Variants of a minibinder against ribosomal RNA large subunit methyltransferase H

The target is ribosomal RNA large subunit methyltransferase H from Lysinibacillus sphaericus.

Target sequence: MNITIVSVGKLKEKYLKMGIDEYVKRLGGYAKIDLIEVADEKAPEQLSDAEMEIVKKKEGERILAKISTDTYVIALAINGKMKTSEQMAADLESLMTYGKSKIAFVIGGSLGLHEDVLKRADEQQSFGKMTLPHQLMKLVLVEQVYRSFRIMKGEPYHK

Starting binder sequence: SKEELYILQEFLPDFRELFDHVNALFAKDPEFANSEDSKKLRQAADDFLAEFEARIAKLEKANQ

Co-folded model of the target and the binder:
Amino acid sequence: MNITIVSVGKLKEKYLKMGIDEYVKRLGGYAKIDLIEVADEKAPEQLSDAEMEIVKKKEGERILAKISTDTYVIALAINGKMKTSEQMAADLESLMTYGKSKIAFVIGGSLGLHEDVLKRADEQQSFGKMTLPHQLMKLVLVEQVYRSFRIMKGEPYHK
Amino acid sequence: SKEELYILQEFLPDFRELFDHVNALFAKDPEFANSEDSKKLRQAADDFLAEFEARIAKLEKANQ
Repeated sequence: MNITIVSVGKLKEKYLKMGIDEYVKRLGGYAKIDLIEVADEKAPEQLSDAEMEIVKKKEGERILAKISTDTYVIALAINGKMKTSEQMAADLESLMTYGKSKIAFVIGGSLGLHEDVLKRADEQQSFGKMTLPHQLMKLVLVEQVYRSFRIMKGEPYHK
Repeated sequence: SKEELYILQEFLPDFRELFDHVNALFAKDPEFANSEDSKKLRQAADDFLAEFEARIAKLEKANQ
């Protein structure tokens, strides 16, 4: 199983990069993990709605360019479906069982994901109805993917 | 909703465990343990967990 994580922007915080790398290392025994960072758009602190659309669209185009047409796409979006760790593990296991060998999680930049990315996505998932920094969301995602594989194998990680 | 409340209540200890693991992993590196990055990690963890706790409290009140 290939799991790709496509995210906008470069990780700058050492603790985030080291934490993510640790969980990716642990995942190596379960799946092939690819982390893809696409360039963000530099944006002033205040943007018009039209300017935000342009930034999101350019970032969205960069995301979509990294994803093949046969990849199952899960967009992380504030309005996506919330899942427990057990539900996420079951959903990932179901995808493997039904022959989905390539899965991509996508994380937008600070402005979120463009509608074109959401339309491409096969599903949308949320870790909460609150705004979280997108780079911290990457750490959370990688840990939850690892936790999902631990649950699938019946290993004591959840609770 | 009650479903959102349940899911967030399950996440809170998981995310505390995540930050404890990251802290423990890097506590063995003296350069990091005394760094501004270590302070940023602790502050980010506190802020993240406080936002979860605040959301849970809001949902608990709304579901009474």

All structures and outcomes here are computed, not measured, and real binding may differ.

Q: Summarise the predicted binding consequence of the binder mutation D14Y.

A: Binding is predicted to be reduced. Asp14, in the binder's first helix, lies against target Arg147 and forms a salt bridge with it. Tyrosine replaces the negative charge with a bulky neutral ring, and the variant has no reliable modelled position on the target. Losing the charge pair is a likely cause. The starting design remains the parent, the design on which the next step builds.

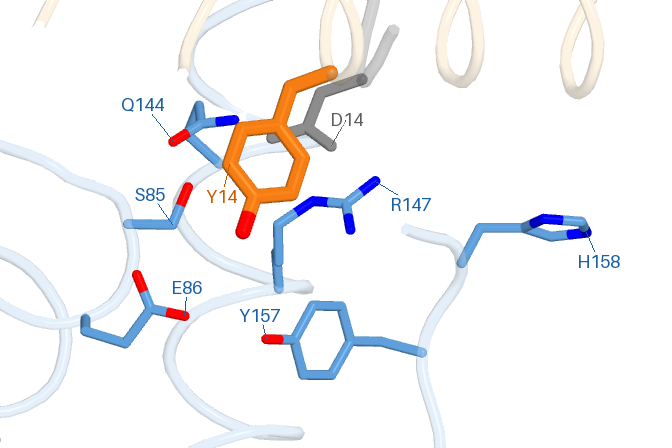
D14Y near target Gln144 and Arg147, with the old side chain in gray, the new one in orange and target residues in blue. Dashes in these pictures mark polar contacts in a single prediction; the description keeps to bonds found in a majority of the models.

Q: What verdict would you give E4D for binding the target?

A: Neutral; predicted binding is flat. Glu4, early in the binder's first helix, rests on target Met82, and the shorter aspartate keeps both that contact and the charge. Elsewhere, binder Phe48 reaches target Met130, and binder Arg55 gains hydrogen bonds to the target backbone at Gly128 and Lys129, without a net benefit. The parent keeps Glu4.

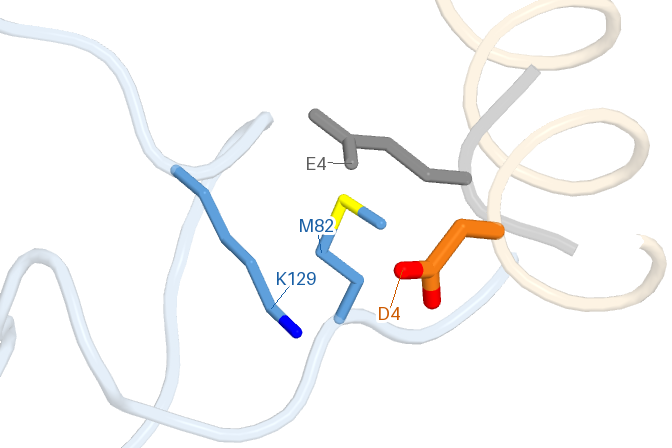
E4D with target Met82 and Lys129.

Q: Is the E51F variant expected to bind the target more tightly than the parent?

A: No; predicted binding is weaker. Glu51, in the binder's third helix, only grazes target Met130 and Thr131, and with phenylalanine the modelled complex becomes uncertain. Such light contact does not explain the loss, though a large nonpolar ring may fit this edge poorly. The mutation is dropped.

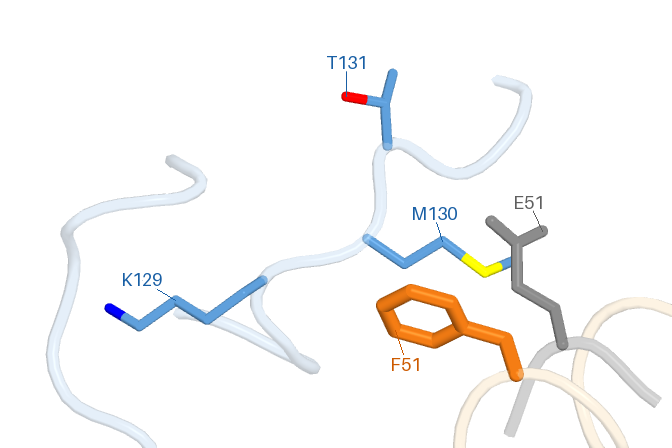
E51F beside target Lys129, Met130 and Thr131.

Q: What binding consequence would you expect from L25H?

A: Predicted binding is essentially unaltered. Leu25, in the binder's first helix, leans on target Glu22. Histidine keeps that contact and uses its polar ring to hydrogen-bond to the glutamate, but binder His21 loses its hydrogen bond to target Tyr23. The gain and loss may cancel, and the parent retains Leu25.

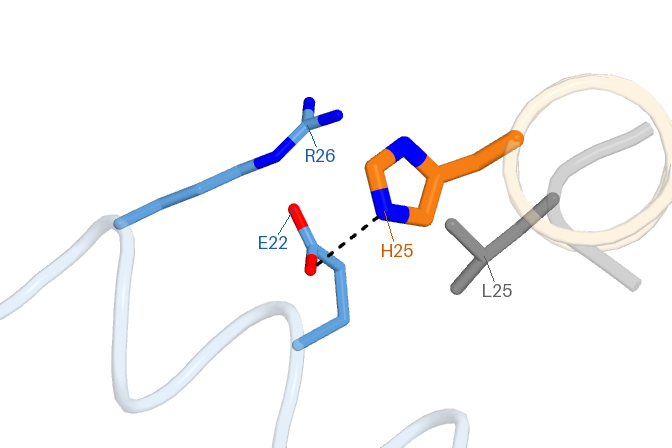
L25H with target Glu22 and Arg26.

Q: What verdict would you give D14M and F19Y together?

A: Strongly unfavourable; predicted binding falls steeply. In the parent's first helix, Asp14 pairs with target Arg147 and Phe19 touches target Leu136. Methionine cannot form the salt bridge, while tyrosine brings a hydroxyl to a nonpolar contact. Either could hurt, but the variant cannot be placed with confidence and this step does not separate their effects. Neither is kept.

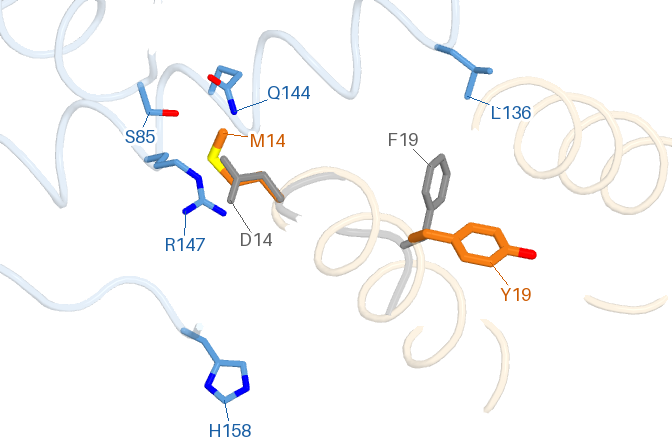
D14M and F19Y with target residues including Leu136, Gln144 and Arg147.

Q: Does L18Y give tighter predicted binding than the parent?

A: No; modelled binding is far weaker. Leu18, in the binder's first helix, nestles among target Tyr23, Leu139, Val140 and Glu143. With tyrosine, no dependable arrangement of the complex emerges. The longer, rigid ring probably overfills a largely hydrophobic pocket that suits leucine. The parent is unchanged.

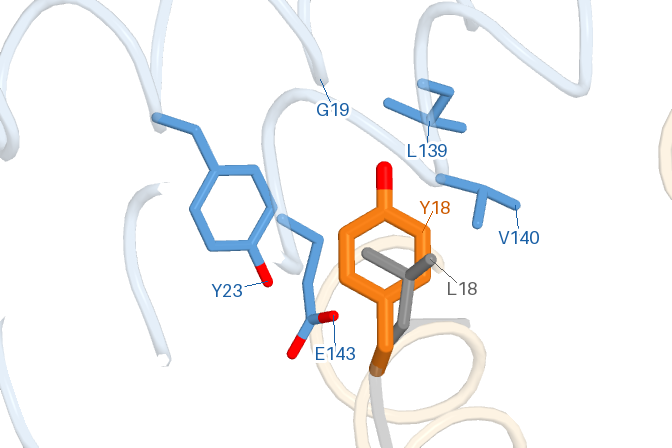
L18Y among target Gly19, Tyr23, Leu139, Val140 and Glu143.

Q: Summarise the expected effect of D14E on binding.

A: Binding is predicted to be enhanced. Like aspartate, binder Glu14 lies against target Arg147 and makes the salt bridge, but it also hydrogen-bonds to target Ser85 and Gln144. The extra methylene seems to let the carboxylate reach these polar partners while staying paired with the arginine. This variant becomes the parent.

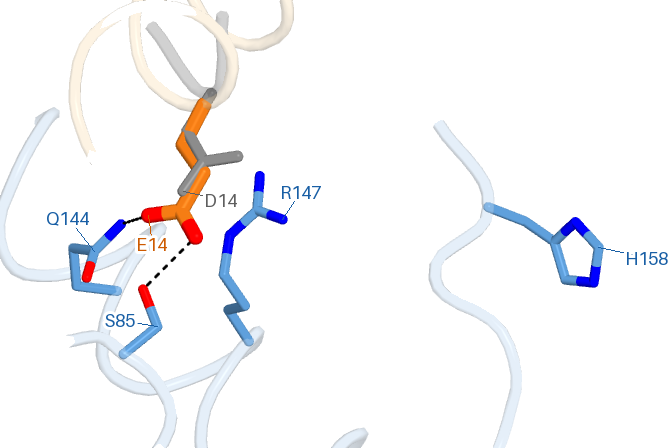
D14E with target Ser85, Gln144, Arg147 and His158.

Q: How would you judge R42V for binding the target?

A: Neutral; computed binding stays about level. Arg42, in the binder's third helix, has no consistent partner on the target. Valine makes a nonpolar contact with target Tyr15, and binder Phe19 picks up target Leu139. Added contacts evidently need not improve a design, and the parent keeps Arg42.

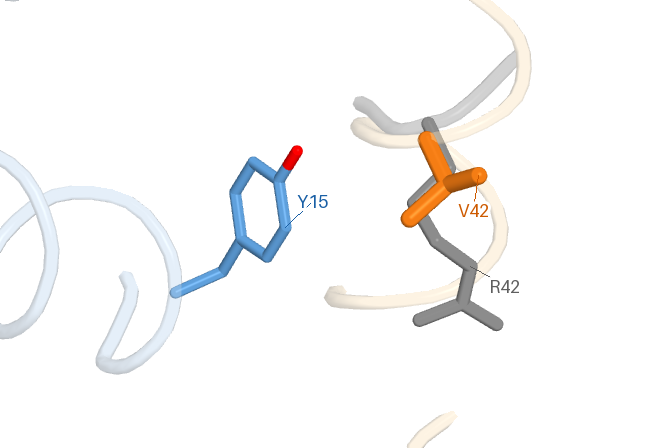
R42V beside target Tyr15.

Q: Is the F19M variant predicted to hold the target more tightly than the parent?

A: No, predicted binding is essentially unchanged. Phe19, in the binder's first helix, touches target Leu136, whereas the flexible methionine finds no lasting contact. Binder Ile7 gains target Lys83, and binder Phe11 gains target Val140 and Gln144, while binder Phe15 loses target Gln144. These shifts may compensate for the missing ring. The mutation is not carried forward.

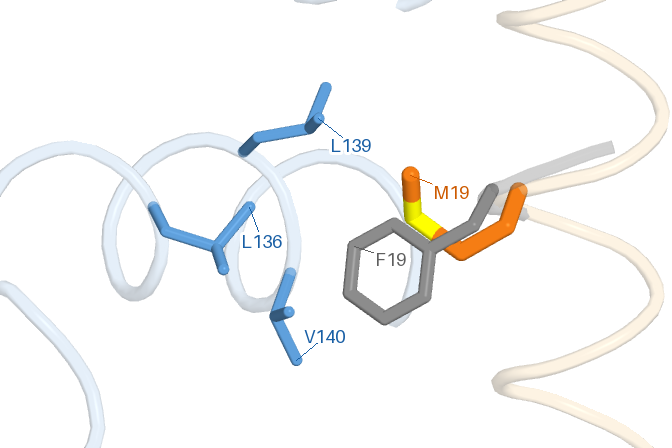
F19M with target Leu136, Leu139 and Val140.

Q: What is the expected binding consequence of E14F?

A: Predicted binding is greatly reduced. Phenylalanine can supply neither the salt bridge from binder Glu14 to target Arg147 nor its hydrogen bonds to target Ser85 and Gln144, and the variant's placement is unreliable. Together with the tyrosine result, this suggests that the site calls for an acid and that aromatic bulk is no substitute. Glu14 stays.

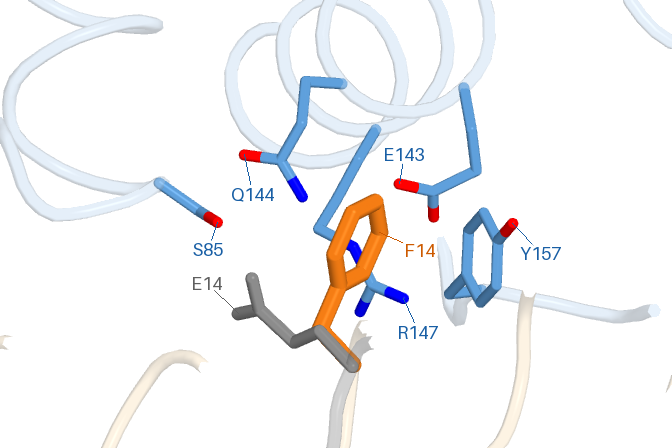
E14F, overlaid on the parent's pose, with target residues including Ser85, Gln144 and Arg147.

Q: What verdict would you give F32V?

A: Favourable; predicted binding goes up. Phe32, in the binder's second helix, lies against target Lys14 and Met18. Valine keeps only the lysine contact, while binder Arg42 now meets target Tyr15. A smaller side chain may let this region settle more comfortably, although the contacts alone do not establish why. This variant, carrying D14E and F32V, is the new parent.

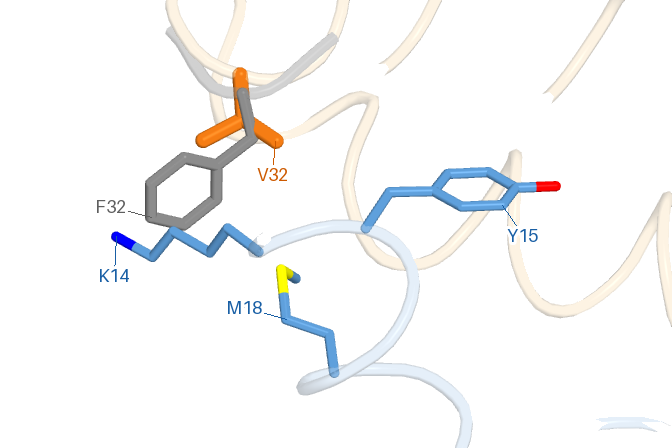
F32V with target Lys14, Tyr15 and Met18.

Q: Would you expect H21W to bind the target more tightly than the parent?

A: No; computed binding is weaker. His21, in the binder's first helix, touches target Glu22 and Tyr23, and tryptophan extends this to target Gly19. However, binder Val22 loses target Gly19, binder Leu25 loses target Glu22, and the salt bridge from binder Glu17 to target Arg147 disappears. The large indole appears to gain contact at its neighbours' expense. His21 is retained.

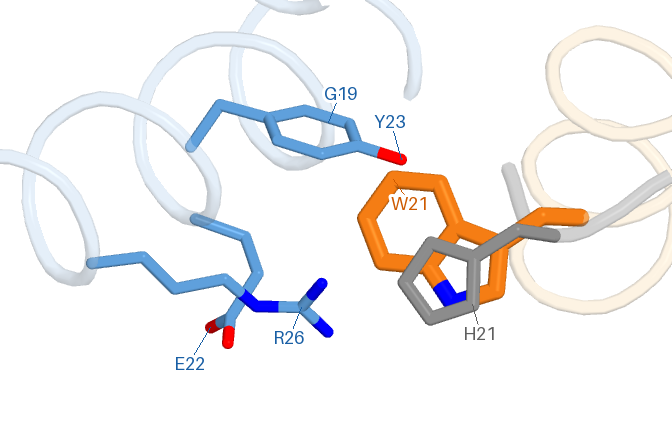
H21W with target Gly19, Glu22, Tyr23 and Arg26.

Q: Summarise the predicted consequence of combining V22A and L25A.

A: Binding is predicted to drop sharply. In the parent's first helix, Val22 fits against target Tyr15, Gly19 and Leu139, and Leu25 covers target Met18 and Glu22. Binder Ala22 reaches only target Tyr15, and binder Ala25 has no persistent contact. Lost hydrophobic packing is the likely cause, though each mutation's share is unknown. Both are discarded.

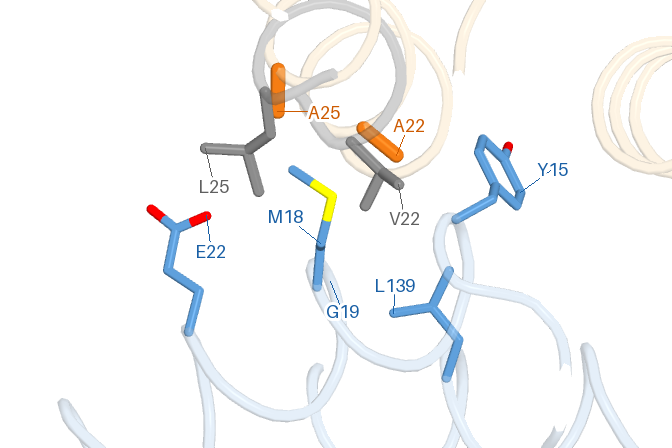
V22A and L25A with target Tyr15, Met18, Gly19, Glu22 and Leu139.

Q: How would you rate L18A for binding the target?

A: Unfavourable; predicted binding goes down. Binder Ala18 still touches target Glu143 but gives up leucine's contacts with target Tyr23, Leu139 and Val140, probably leaving the pocket underfilled. The hydrogen bond from binder Asn23 to target Tyr15 also goes. Gains elsewhere, including a hydrogen bond from binder Glu10 to the backbone of target Ser85, do not compensate. Leu18 stays.

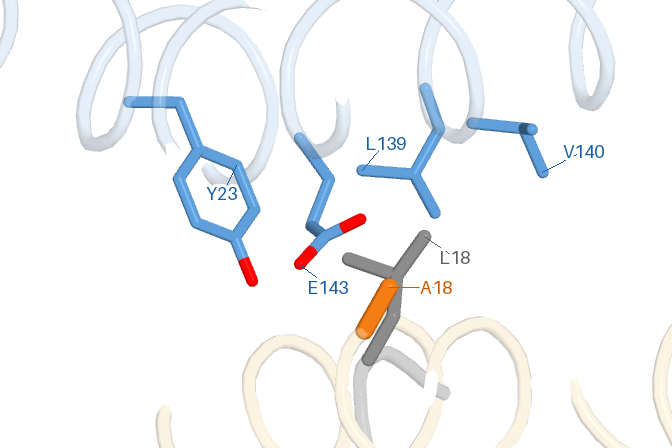
L18A among target Tyr23, Leu139, Val140 and Glu143.

Q: Does S38I tighten predicted binding relative to the parent?

A: No; binding is predicted to weaken. Ser38, in the binder's third helix, just brushes target Tyr15. Isoleucine packs against that ring, as binder Asp37 now does too, but binder Val22 loses its contact with it and binder Asn23 its hydrogen bond. Binder Val32 also leaves target Lys14. The branched side chain may disturb the existing fit around the tyrosine. The parent keeps Ser38.

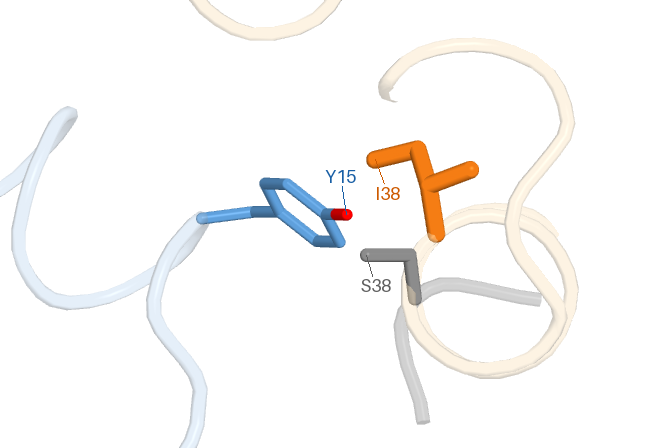
S38I beside target Tyr15.

Q: What binding consequence would you expect from L18F with D37E?

A: Modelled binding is much reduced. Binder Phe18 touches the same pocket residues as leucine. In the binder's third helix, Asp37 sits against the like-charged target Glu13; glutamate keeps touching it and adds packing and a backbone hydrogen bond to target Tyr15.

Although binder Glu17 gains a hydrogen bond to target His158, binder Glu14 loses its bond to target Gln144, and binder Phe15 loses target Phe127 and Gln144. A ring in the pocket may shift the first helix, which would fit the L18Y result, but neither mutation is tested alone. Neither is kept.

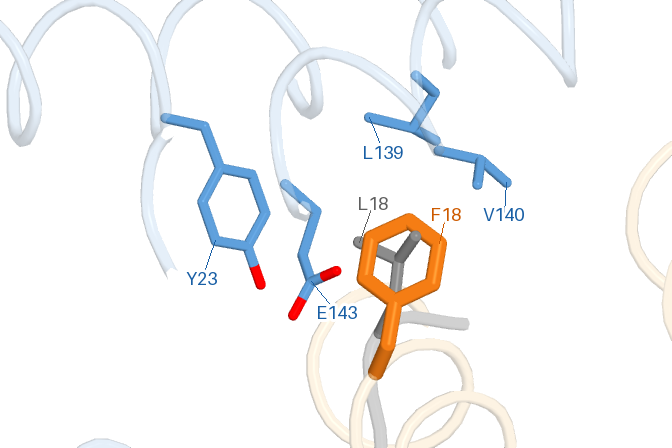
L18F among target Tyr23, Leu139, Val140 and Glu143.

Q: What verdict would you give F26V together with E51Q?

A: Strongly favourable; predicted binding rises greatly. In the binder's first helix, Val26 keeps phenylalanine's contacts with target Tyr15 and Met18 using less bulk. Binder Gln51 preserves glutamate's contact with target Met130 and its hydrogen bond to the backbone of target Thr131, and now also packs against that threonine.

Elsewhere, binder Glu4 meets target Met82, and the charge of binder Asp37 is no longer close to that of target Glu13. A closer fit and less repulsion may both help, but neither mutation can be credited separately. Both are kept.

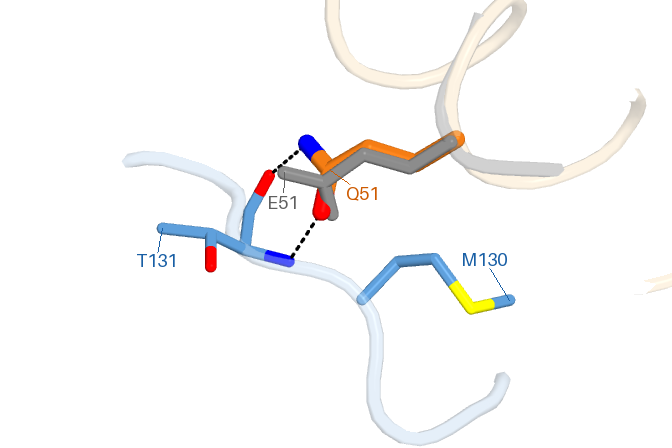
E51Q with target Met130 and Thr131.

The highest-ranked design carries D14E, F26V, F32V and E51Q, and it is predicted to bind far better than the starting binder.

Final binder sequence: SKEELYILQEFLPEFRELFDHVNALVAKDPEVANSEDSKKLRQAADDFLAQFEARIAKLEKANQ

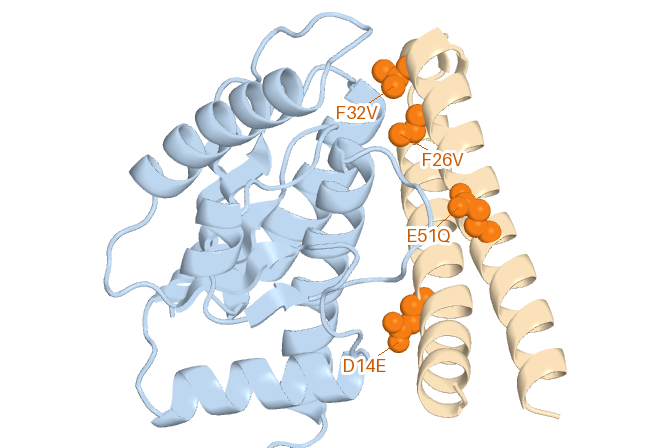
The whole final complex, with the target in pale blue, the binder in pale orange and the side chains that differ from the start as orange spheres.

Against this target, the predictions favour a binder whose first helix carries a hydrophobic strip flanked by acids. Binder Leu18 suits the pocket formed by target Tyr23, Leu139, Val140 and Glu143, with binder Phe11, Phe15 and Val22 extending the strip. Glutamate is the best residue tried at binder position 14, where it reaches target Ser85, Gln144 and Arg147, and binder Glu17 pairs with the same arginine.

Near target Lys14, Tyr15 and Met18, the predictions favour compact nonpolar side chains: valine at binder position 32, and valine at 26 when accompanied by Gln51. That glutamine offers a polar group beside the backbone of target Thr131. Binder Leu41 against target Tyr15 and Leu136, and binder Phe48 and Phe52 against target Met130, add third-helix packing, though these positions are never varied.

Binder positions 4, 19, 25 and 42 tolerate the single substitutions tried, with no clear gain. The predictions argue against removing the acid at 14, shrinking Leu18 or making it aromatic, trimming 22 and 25 to alanine together, and adding bulky hydrophobic side chains at 21, 38 or 51.